# An antibody Fv against a LytTR domain

The binder covers a largely helical, highly charged surface near the C-terminus of its target, a LytTR family DNA-binding domain-containing protein from Flavobacteriaceae. All structures and binding effects described here come from computer prediction, not from experiments at the bench.

Target sequence: MFVRSDRRMIKIDFNAIIYIESYSDYIKIHLANETITTREAISAIEAKLPKEQFIRIHRSYILSIANITSFTHEEITINNKSLPISRSYKKDVLNILEKF

Starting Fv: VH: EVKLEESGGGLVQPGGSMKLSCAASGFTFSLYYYDWVRQSPEKGLEWVAEIDKGKNKLAIHYAESVKGRFTVSRDDSKSSVYLQMNSLRAEDTGIYYCSGGYSNYWGQGTLVTVSA VL: QVVLTQSPGIMSASPGEKVTITCSASSSVDQMYWFQQKPGTSPKLWIYSTSNLASGVPARFRGSGSGTSYSLTISRMEAEDAATYYCQQVDEDSETFGGGTKLEIK

Backbone model:
């Protein structure tokens, strides 16, 4: 996908995305070696992402499923970082991840 | 075959107490959280309580209408969920369902009638 | 607490008709769940994550919406779809069901 960052359109490969974080009016797209910041709502970015590859776990977090290493009912570990599952997404997250 | 089976319902007077049980089989009980949901003609479906294993202790939530009166519990060794209901009111009358498997599995319900 | 208002309360549809059931929330919710219930049976999870069909749900069903406005749509009514449909939301402290929509076959 293409996102606007620093007055440029930047191509981001879905397979390069580790996780996405909401930050005020911007989002941070975390890649292996860099972070790309773009002015968009996290819900608008979620709509661009393939459902088979990404999971919304919190109003502030979208994760690449392939990069998840472990999870509980309350948090998901991705890239040695633990991110919270909010209760409003818990049923979805557990229904989706049980299938993997 | 996945099964949830509620029991313990019946007739009780206002102010009385009752304990419901939900026995689970056909899946790994400890992997899931569980909900109690009740149904009446007046209110339709109404969530009552949820119980899950948290990191260090149980994660429990109650509907505002039952806080302080109802206690949900689980015994993983018996694959069972319980609902202790105290200070019962006429408004607590309904069919009580146990739900698991992230809402994919429901028991058949047990009727609780609170009447003088 | 979030209040869910379903509309209509009761409706009838002929075989092959498009059916739309709405669920309005008193404040913004993150996701909507839908349950089907037939008389004398327990509720069944029908749609989760607003638009994902539960296992065994026919493809003629669709869920959609965001914020405070959600819907369940049947592209072509079948006799077996006659049931009561409930929407549900979950927030950090509670869960709320809508009042239900009773769908009858003509």
């Amino acid at each position: 996908m293409f996102v606007r960052s620093d007055r440029r359109m930047i191509k981001i490969d879905f397979n390069a995305i580790i996780y996405i974080e909401s930050y005020s009016d911007y989002i941070k797209i975390h890649l292996a070696n860099e972070t790309i910041t773009t002015r968009e709502a996290i819900s608008a970015i979620e709509a661009k992402l393939p459902k088979e590859q990404f999971i919304r776990i919190h109003r502030s977090y979208i994760l690449s499923i392939a990069n998840i290493t472990s999870f509980t009912h309350e948090e998901i570990t991705i890239n040695n970082k633990s991110l919270p599952i909010s209760r409003s997404y818990k049923k979805d997250v557990l229904n989706i991840l049980e299938k993997f | 075959e996945v099964k949830l089976e509620e029991s313990g319902g019946g007739l009780v007077q206002p102010g009385g107490s009752m304990k419901l049980s939900c026995a689970a089989s056909g899946f790994t009980f400890s992997l899931y959280y569980y909900d109690w949901v009740r149904q009446s003609p007046e209110k339709g479906l109404e969530w009552v309580a949820e119980i899950d294993k948290g990191k260090n202790k149980l994660a429990i939530h109650y509907a505002e209408s039952v806080k302080g009166r109802f206690t949900v519990s689980r015994d993983d060794s018996k694959s069972s969920v319980y609902l202790q209901m105290n200070s019962l009111r006429a408004e607590d009358t309904g069919i009580y369902y146990c739900s698991g498997g992230y809402s994919n599995y429901w028991g058949q319900g047990t009727l609780v009638t609170v009447s003088a | 607490q979030v209040v869910l208002t379903q509309s209509p309360g009761i409706m009838s549809a002929s075989p092959g008709e498009k059916v739309t059931i709405t669920c309005s929330a008193s404040s913004s919710v993150d996701q909507m769940y839908w349950f089907q219930q037939k008389p004398g049976t327990s509720p069944k999870l029908w749609i989760y994550s607003t638009s994902n069909l539960a296992s065994g749900v026919p493809a003629r069903f669709r869920g959609s919406g965001s914020g405070t406005s959600y819907s369940l749509t049947i592209s072509r009514m079948e006799a077996e779809d006659a049931a009561t449909y409930y929407c549900q939301q979950v927030d950090e402290d509670s869960e709320t069901f809508g009042g239900g929509t009773k769908l009858e076959i003509k």

Numbering runs sequentially along each chain, without an antibody numbering scheme. Binder residues carry VH or VL, and all others belong to the target. The site centers on the helical stretch from Arg87 to Glu98, bordered by the loop residues His73, Glu74 and Ser86. Each design is made from the best so far, called the reference, and compared with it.

## The helical stretch and the His73 loop

Design 1 combines VH L31R with VL Q88D. In the starting Fv, VH Leu31 makes a backbone hydrogen bond to His73, and VL Gln88 hydrogen-bonds to Lys91. Computed binding goes up, and this design becomes the reference. VH Arg31 keeps the backbone bond and adds a salt bridge to Glu98, while VL Asp88 forms one with Lys91. Both swaps pair opposite charges, a plausible source of the gain, though their shares cannot be separated.

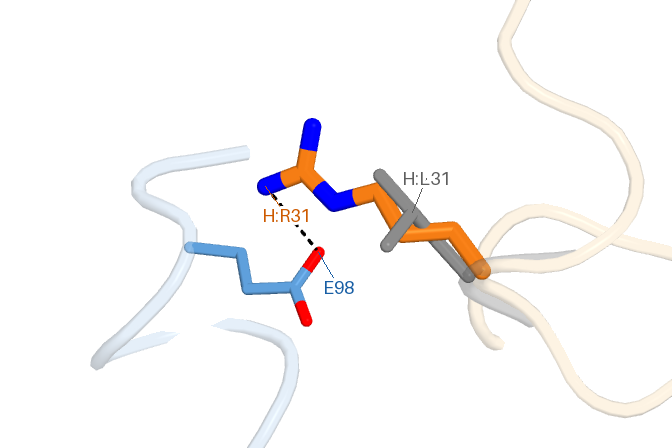
VH L31R beside Glu98, with the old side chain in gray, the new one in orange and the target in blue. In every panel, a dashed line is a polar contact in that particular model; the discussion ignores those that don't recur across predictions.

Design 2 carries VH Y102K and VL D30M. VH Tyr102, in CDR-H3, lies against Leu94, Asn95, Glu98 and Phe100, hydrogen-bonds to His73 and Glu98, and bonds to Asn95 through its backbone. VL Asp30 touches Tyr89 and hydrogen-bonds to Ser88. The pair is expected to hurt badly. No reliable pose emerges, so there are no new contacts to read. Losing the well-connected ring is a likely cause, but either swap could contribute.

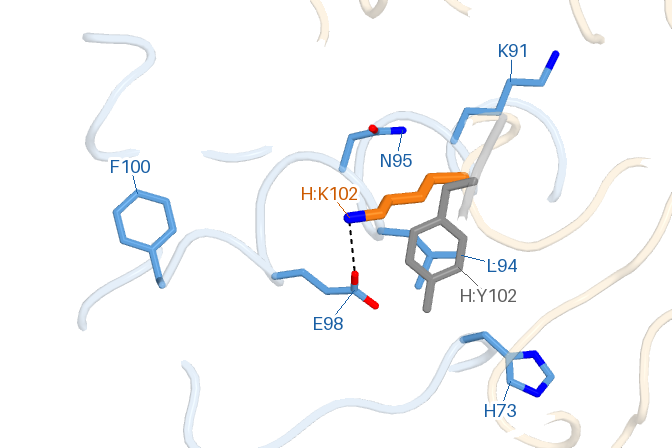
VH Y102K with His73, Lys91, Leu94, Asn95, Glu98 and Phe100.

In design 3 the swaps are VH G54L and VL V90N. VH Gly54 has no lasting contact with the target, and VL Val90 rests against Arg87. Together they are expected to help, and both enter the reference. VH Leu54 reaches Glu74, VL Asn90 sits against Ser88, and nearby VL Glu92 gains hydrogen bonds to Ser86 and Ser88. The benefit may come from the added packing, the extra bonds or both.

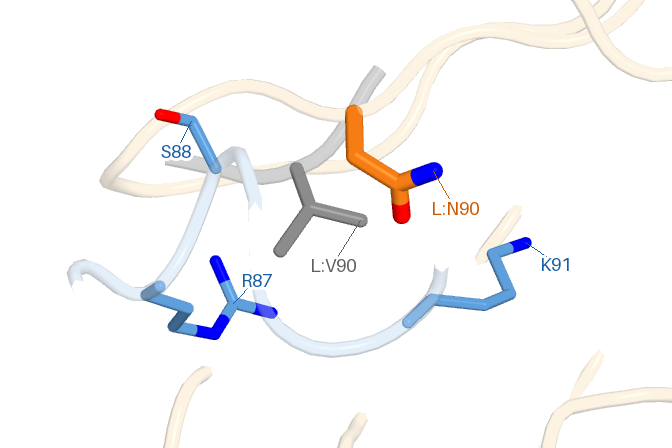
VL V90N with Arg87, Ser88 and Lys91.

Design 4 pairs VH Y102P with VL S55G, replacing the ring that lies along Leu94, Asn95 and Glu98 and a serine that only grazes Phe100. Computed binding goes down steeply. Neither new residue holds a contact, and VH Ser103 loses its hydrogen bond to Lys91. Proline lacks the ring's reach and restricts the backbone, so it is the likelier culprit.

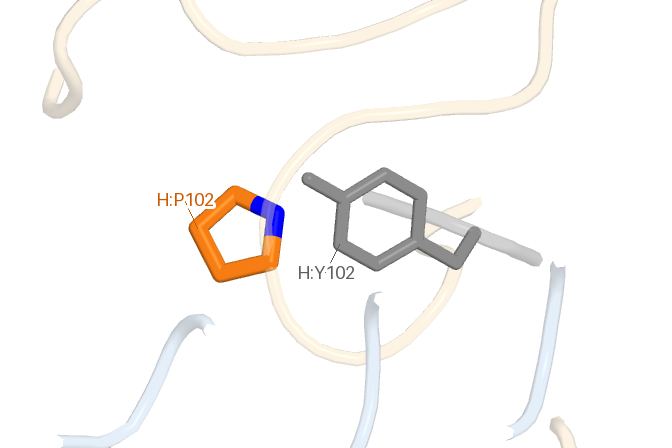
VH Y102P, with the old binder laid onto the new pose and no target residue close enough to draw.

Design 5 introduces VH Y33E and VH N104W. VH Tyr33 packs against Lys90, Lys91 and Leu94, while VH Asn104 hydrogen-bonds to Asn95 and touches Phe100. The result is a large drop in computed binding, and the model cannot place the binder with confidence. Glutamate might seem suited to two lysines, but it probably covers their hydrocarbon stems and Leu94 poorly. The bulky tryptophan could also be responsible.

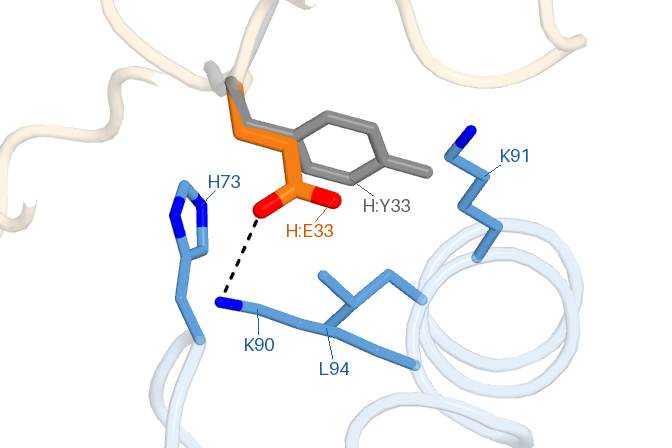
VH Y33E with His73, Lys90, Lys91 and Leu94.

## The VL loops

Design 6 makes the swaps VL D30L and VL S49Y. In the current reference, VL Asp30 forms a salt bridge with Arg56, touches Tyr89 and sits near the like charge of Glu46. VL Ser49 hydrogen-bonds to Asp92. Computed binding goes far down, with no dependable pose. Leucine would relieve the repulsion but forfeit the salt bridge, and tyrosine may be too large for the serine's place.

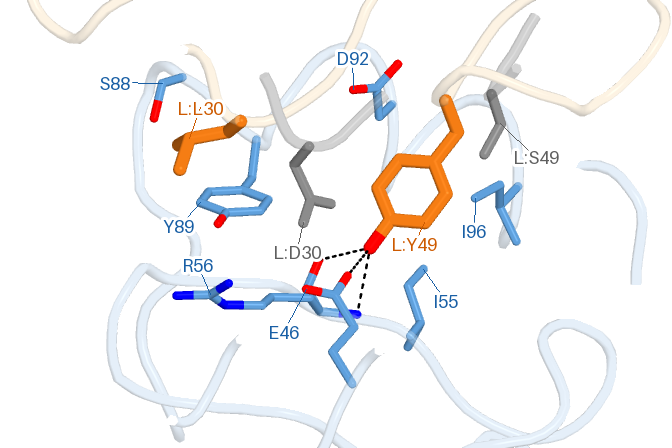
VL S49Y and VL D30L with Glu46, Ile55, Arg56, Ser88, Tyr89, Asp92 and Ile96.

Design 7 changes CDR-L3 through VL E92A and VL D93Q. VL Glu92 hydrogen-bonds to Ser86, Ser88 and the backbone of Arg87 and Ser88, whereas VL Asp93 just brushes Arg87. These swaps are expected to hurt severely, and the pose is uncertain. Alanine cannot make the glutamate's side-chain bonds, which is the likelier explanation, although the pair also removes two negative charges near Arg87.

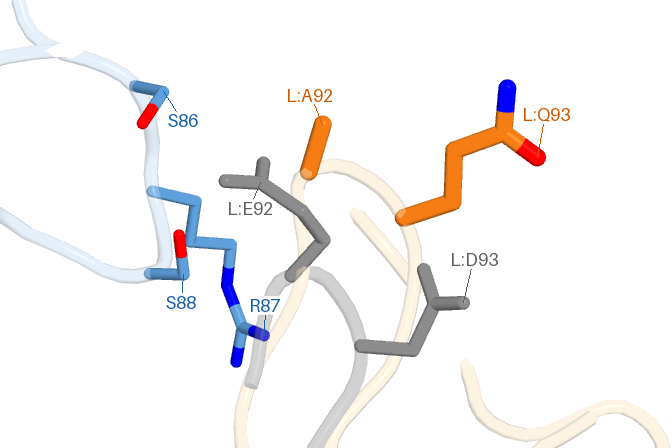
VL E92A and VL D93Q with Ser86, Arg87 and Ser88.

## CDR-H3 against the end of the helix

Design 8 is the single swap VH G101N, at a glycine in only faint contact with Asn95 and Phe100. Computed binding goes down sharply, and no trustworthy pose is found. So little contact does not explain the loss. The loop may need glycine's backbone freedom, or may have no room for a side chain.

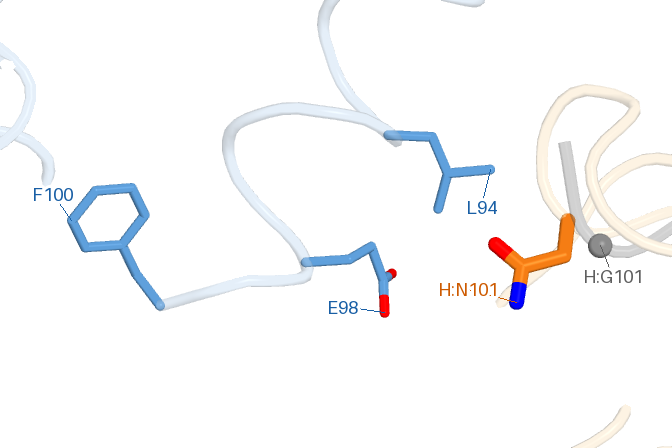
VH G101N with Leu94, Glu98 and Phe100.

Design 9 tests VH Y102R, at the tyrosine that spans His73, Leu94, Asn95, Glu98 and Phe100. It is expected to hurt greatly, and the prediction settles on no convincing complex. Arginine could in principle pair with Glu98, but it seems a poor substitute for a rigid aromatic ring.

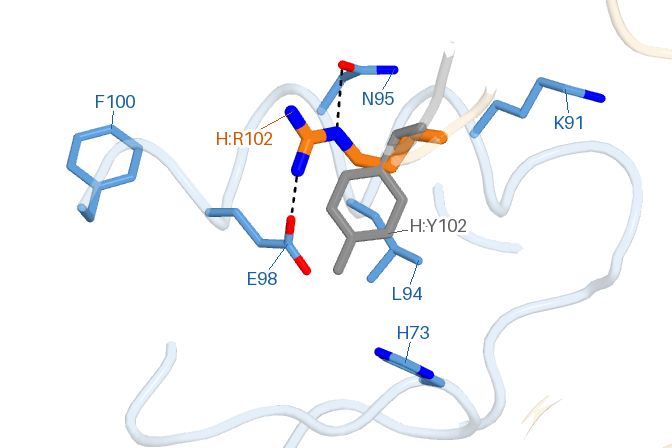
VH Y102R with His73, Lys91, Leu94, Asn95, Glu98 and Phe100.

Design 10 replaces the same tyrosine, with the same contacts, by VH Y102K alone. Computed binding goes down by a wide margin. VH Lys102 touches Asn95 and Glu98 without forming a salt bridge, and the tyrosine's hydrogen bonds and Leu94 contact vanish. VH Tyr32, VH Asn104 and VH Tyr105 also leave Phe100. This swap could account for design 2 by itself, leaving VL D30M unjudged. Lysine, arginine and proline all lack a flat ring with a hydroxyl, which is probably what this site needs.

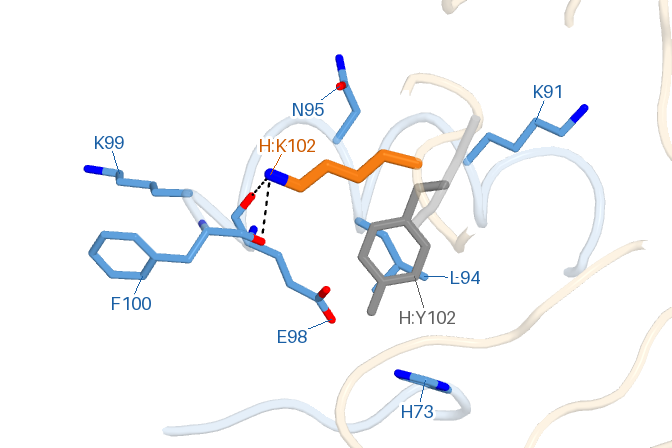
VH Y102K with His73, Lys91, Leu94, Asn95, Glu98, Lys99 and Phe100.

## Around Asp92 and Arg87

Design 11 carries VL Q31P, at a CDR-L1 glutamine that rests against Asp92. Computed binding goes up, and the swap joins the reference. VL Pro31 touches Tyr89 as well as Asp92, and VL Ser49 gains hydrogen bonds to Lys51 and Asp92. Proline's compact ring likely suits the aromatic Tyr89 and may steady the loop.

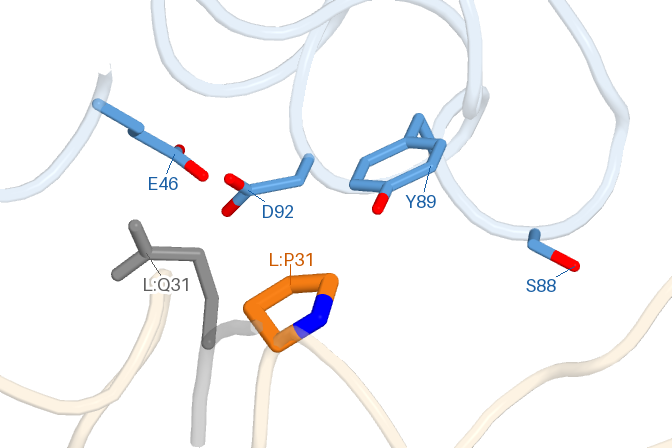
VL Q31P with Glu46, Ser88, Tyr89 and Asp92.

Design 12 carries VL S49P, at a CDR-L2 serine that now bonds to Lys51 and Asp92 through both side chain and backbone. The swap is expected to hurt a great deal. VL Pro49 still touches Asp92, but all those hydrogen bonds disappear. Proline has neither a hydroxyl nor a backbone NH, which probably explains the loss.

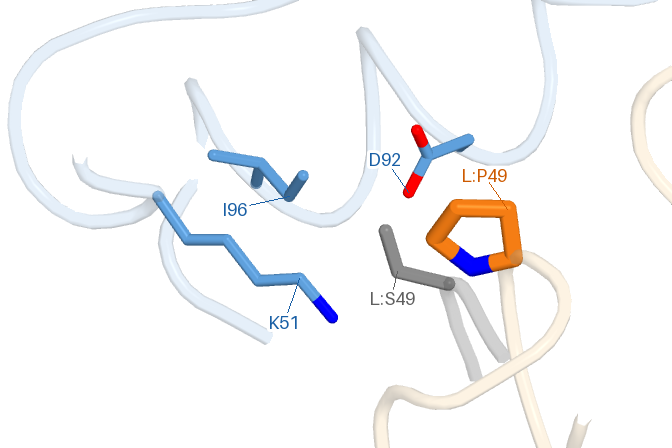
VL S49P with Lys51, Asp92 and Ile96.

In design 13, VH E50Y replaces a glutamate that forms a salt bridge with Arg87. A large fall in computed binding follows. VH Tyr50 lies against Arg87, while VH Tyr33 loses touch with Lys91 and Leu94. Packing apparently cannot replace the charge pair, and the added bulk may disturb its neighbors.

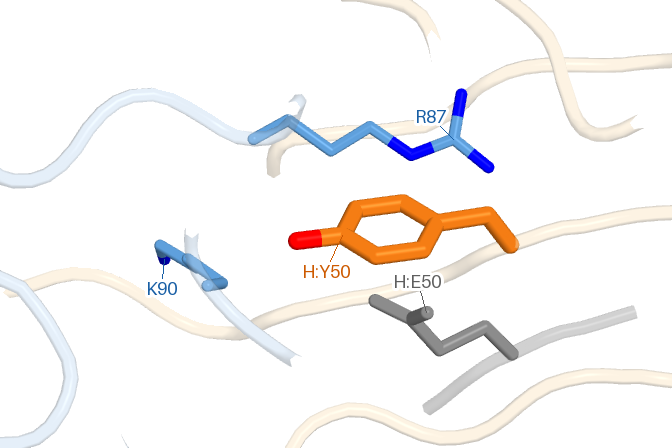
VH E50Y with Arg87 and Lys90.

Design 14 applies VL S49D to the serine bonded to Lys51 and Asp92. Computed binding goes down heavily. VL Asp49 keeps the backbone bonds, touches Ile96 and gains a salt bridge to Lys51, but its negative charge sits close to Asp92. Repulsion likely outweighs the new pairing. Taken with the proline and tyrosine designs, this suggests a need for a small, neutral hydrogen-bond donor.

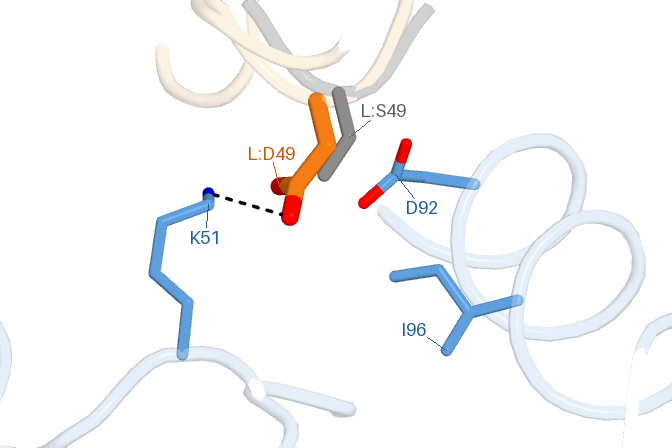
VL S49D with Lys51, Asp92 and Ile96.

Design 15 combines VH Y33R with VL S94M. VH Tyr33 covers Lys90, Lys91 and Leu94, and VL Ser94 makes a backbone hydrogen bond to Arg87. The combination is expected to hurt substantially. VH Arg33 only skims Arg87 and Lys91, and VL Met94 loses the bond to Arg87. As in design 5, lost aromatic packing is a plausible cause, here with an added positive charge among basic residues, but neither design isolates that position.

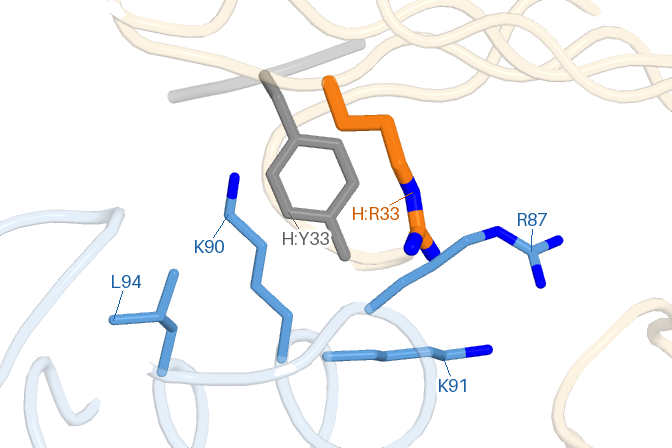
VH Y33R with Arg87, Lys90, Lys91 and Leu94.

## What the target wants

The best overall is design 11, which carries VH L31R, VH G54L, VL Q31P, VL Q88D and VL V90N. Its computed binding is far above that of the starting Fv, and its interface is predicted with confidence.

Final Fv: VH: EVKLEESGGGLVQPGGSMKLSCAASGFTFSRYYYDWVRQSPEKGLEWVAEIDKLKNKLAIHYAESVKGRFTVSRDDSKSSVYLQMNSLRAEDTGIYYCSGGYSNYWGQGTLVTVSA VL: QVVLTQSPGIMSASPGEKVTITCSASSSVDPMYWFQQKPGTSPKLWIYSTSNLASGVPARFRGSGSGTSYSLTISRMEAEDAATYYCDQNDEDSETFGGGTKLEIK

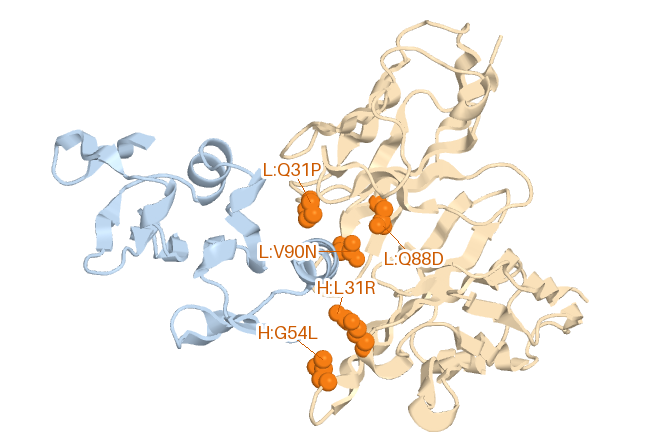
The whole final complex, with the target in pale blue, the binder in pale orange and the side chains that differ from the start as orange spheres.

The predictions favor aromatic cover for the helix, supplied by VH Tyr102 over Leu94, Asn95 and Glu98 and, less certainly, VH Tyr33 over Lys90, Lys91 and Leu94. Around these rings they favor complementary charges: VH Glu50 for Arg87, VH Asp52 for Lys90, VL Asp88 for Lys91 and VH Arg31 for Glu98. Of these, only VH Glu50 is tested alone.

Elsewhere they favor the small, neutral VL Ser49 between Lys51 and Asp92, the compact VL Pro31 against Tyr89, and the hydrogen bonds of VL Glu92 along Ser86 to Ser88. VH Gly101 appears best left alone despite its minimal contact.

The swaps to avoid are those that trade an interface tyrosine for a charge, replace the acid facing Arg87 with a bulky neutral residue, put proline where hydrogen bonds are needed, or gain a salt bridge by placing an acid beside Asp92.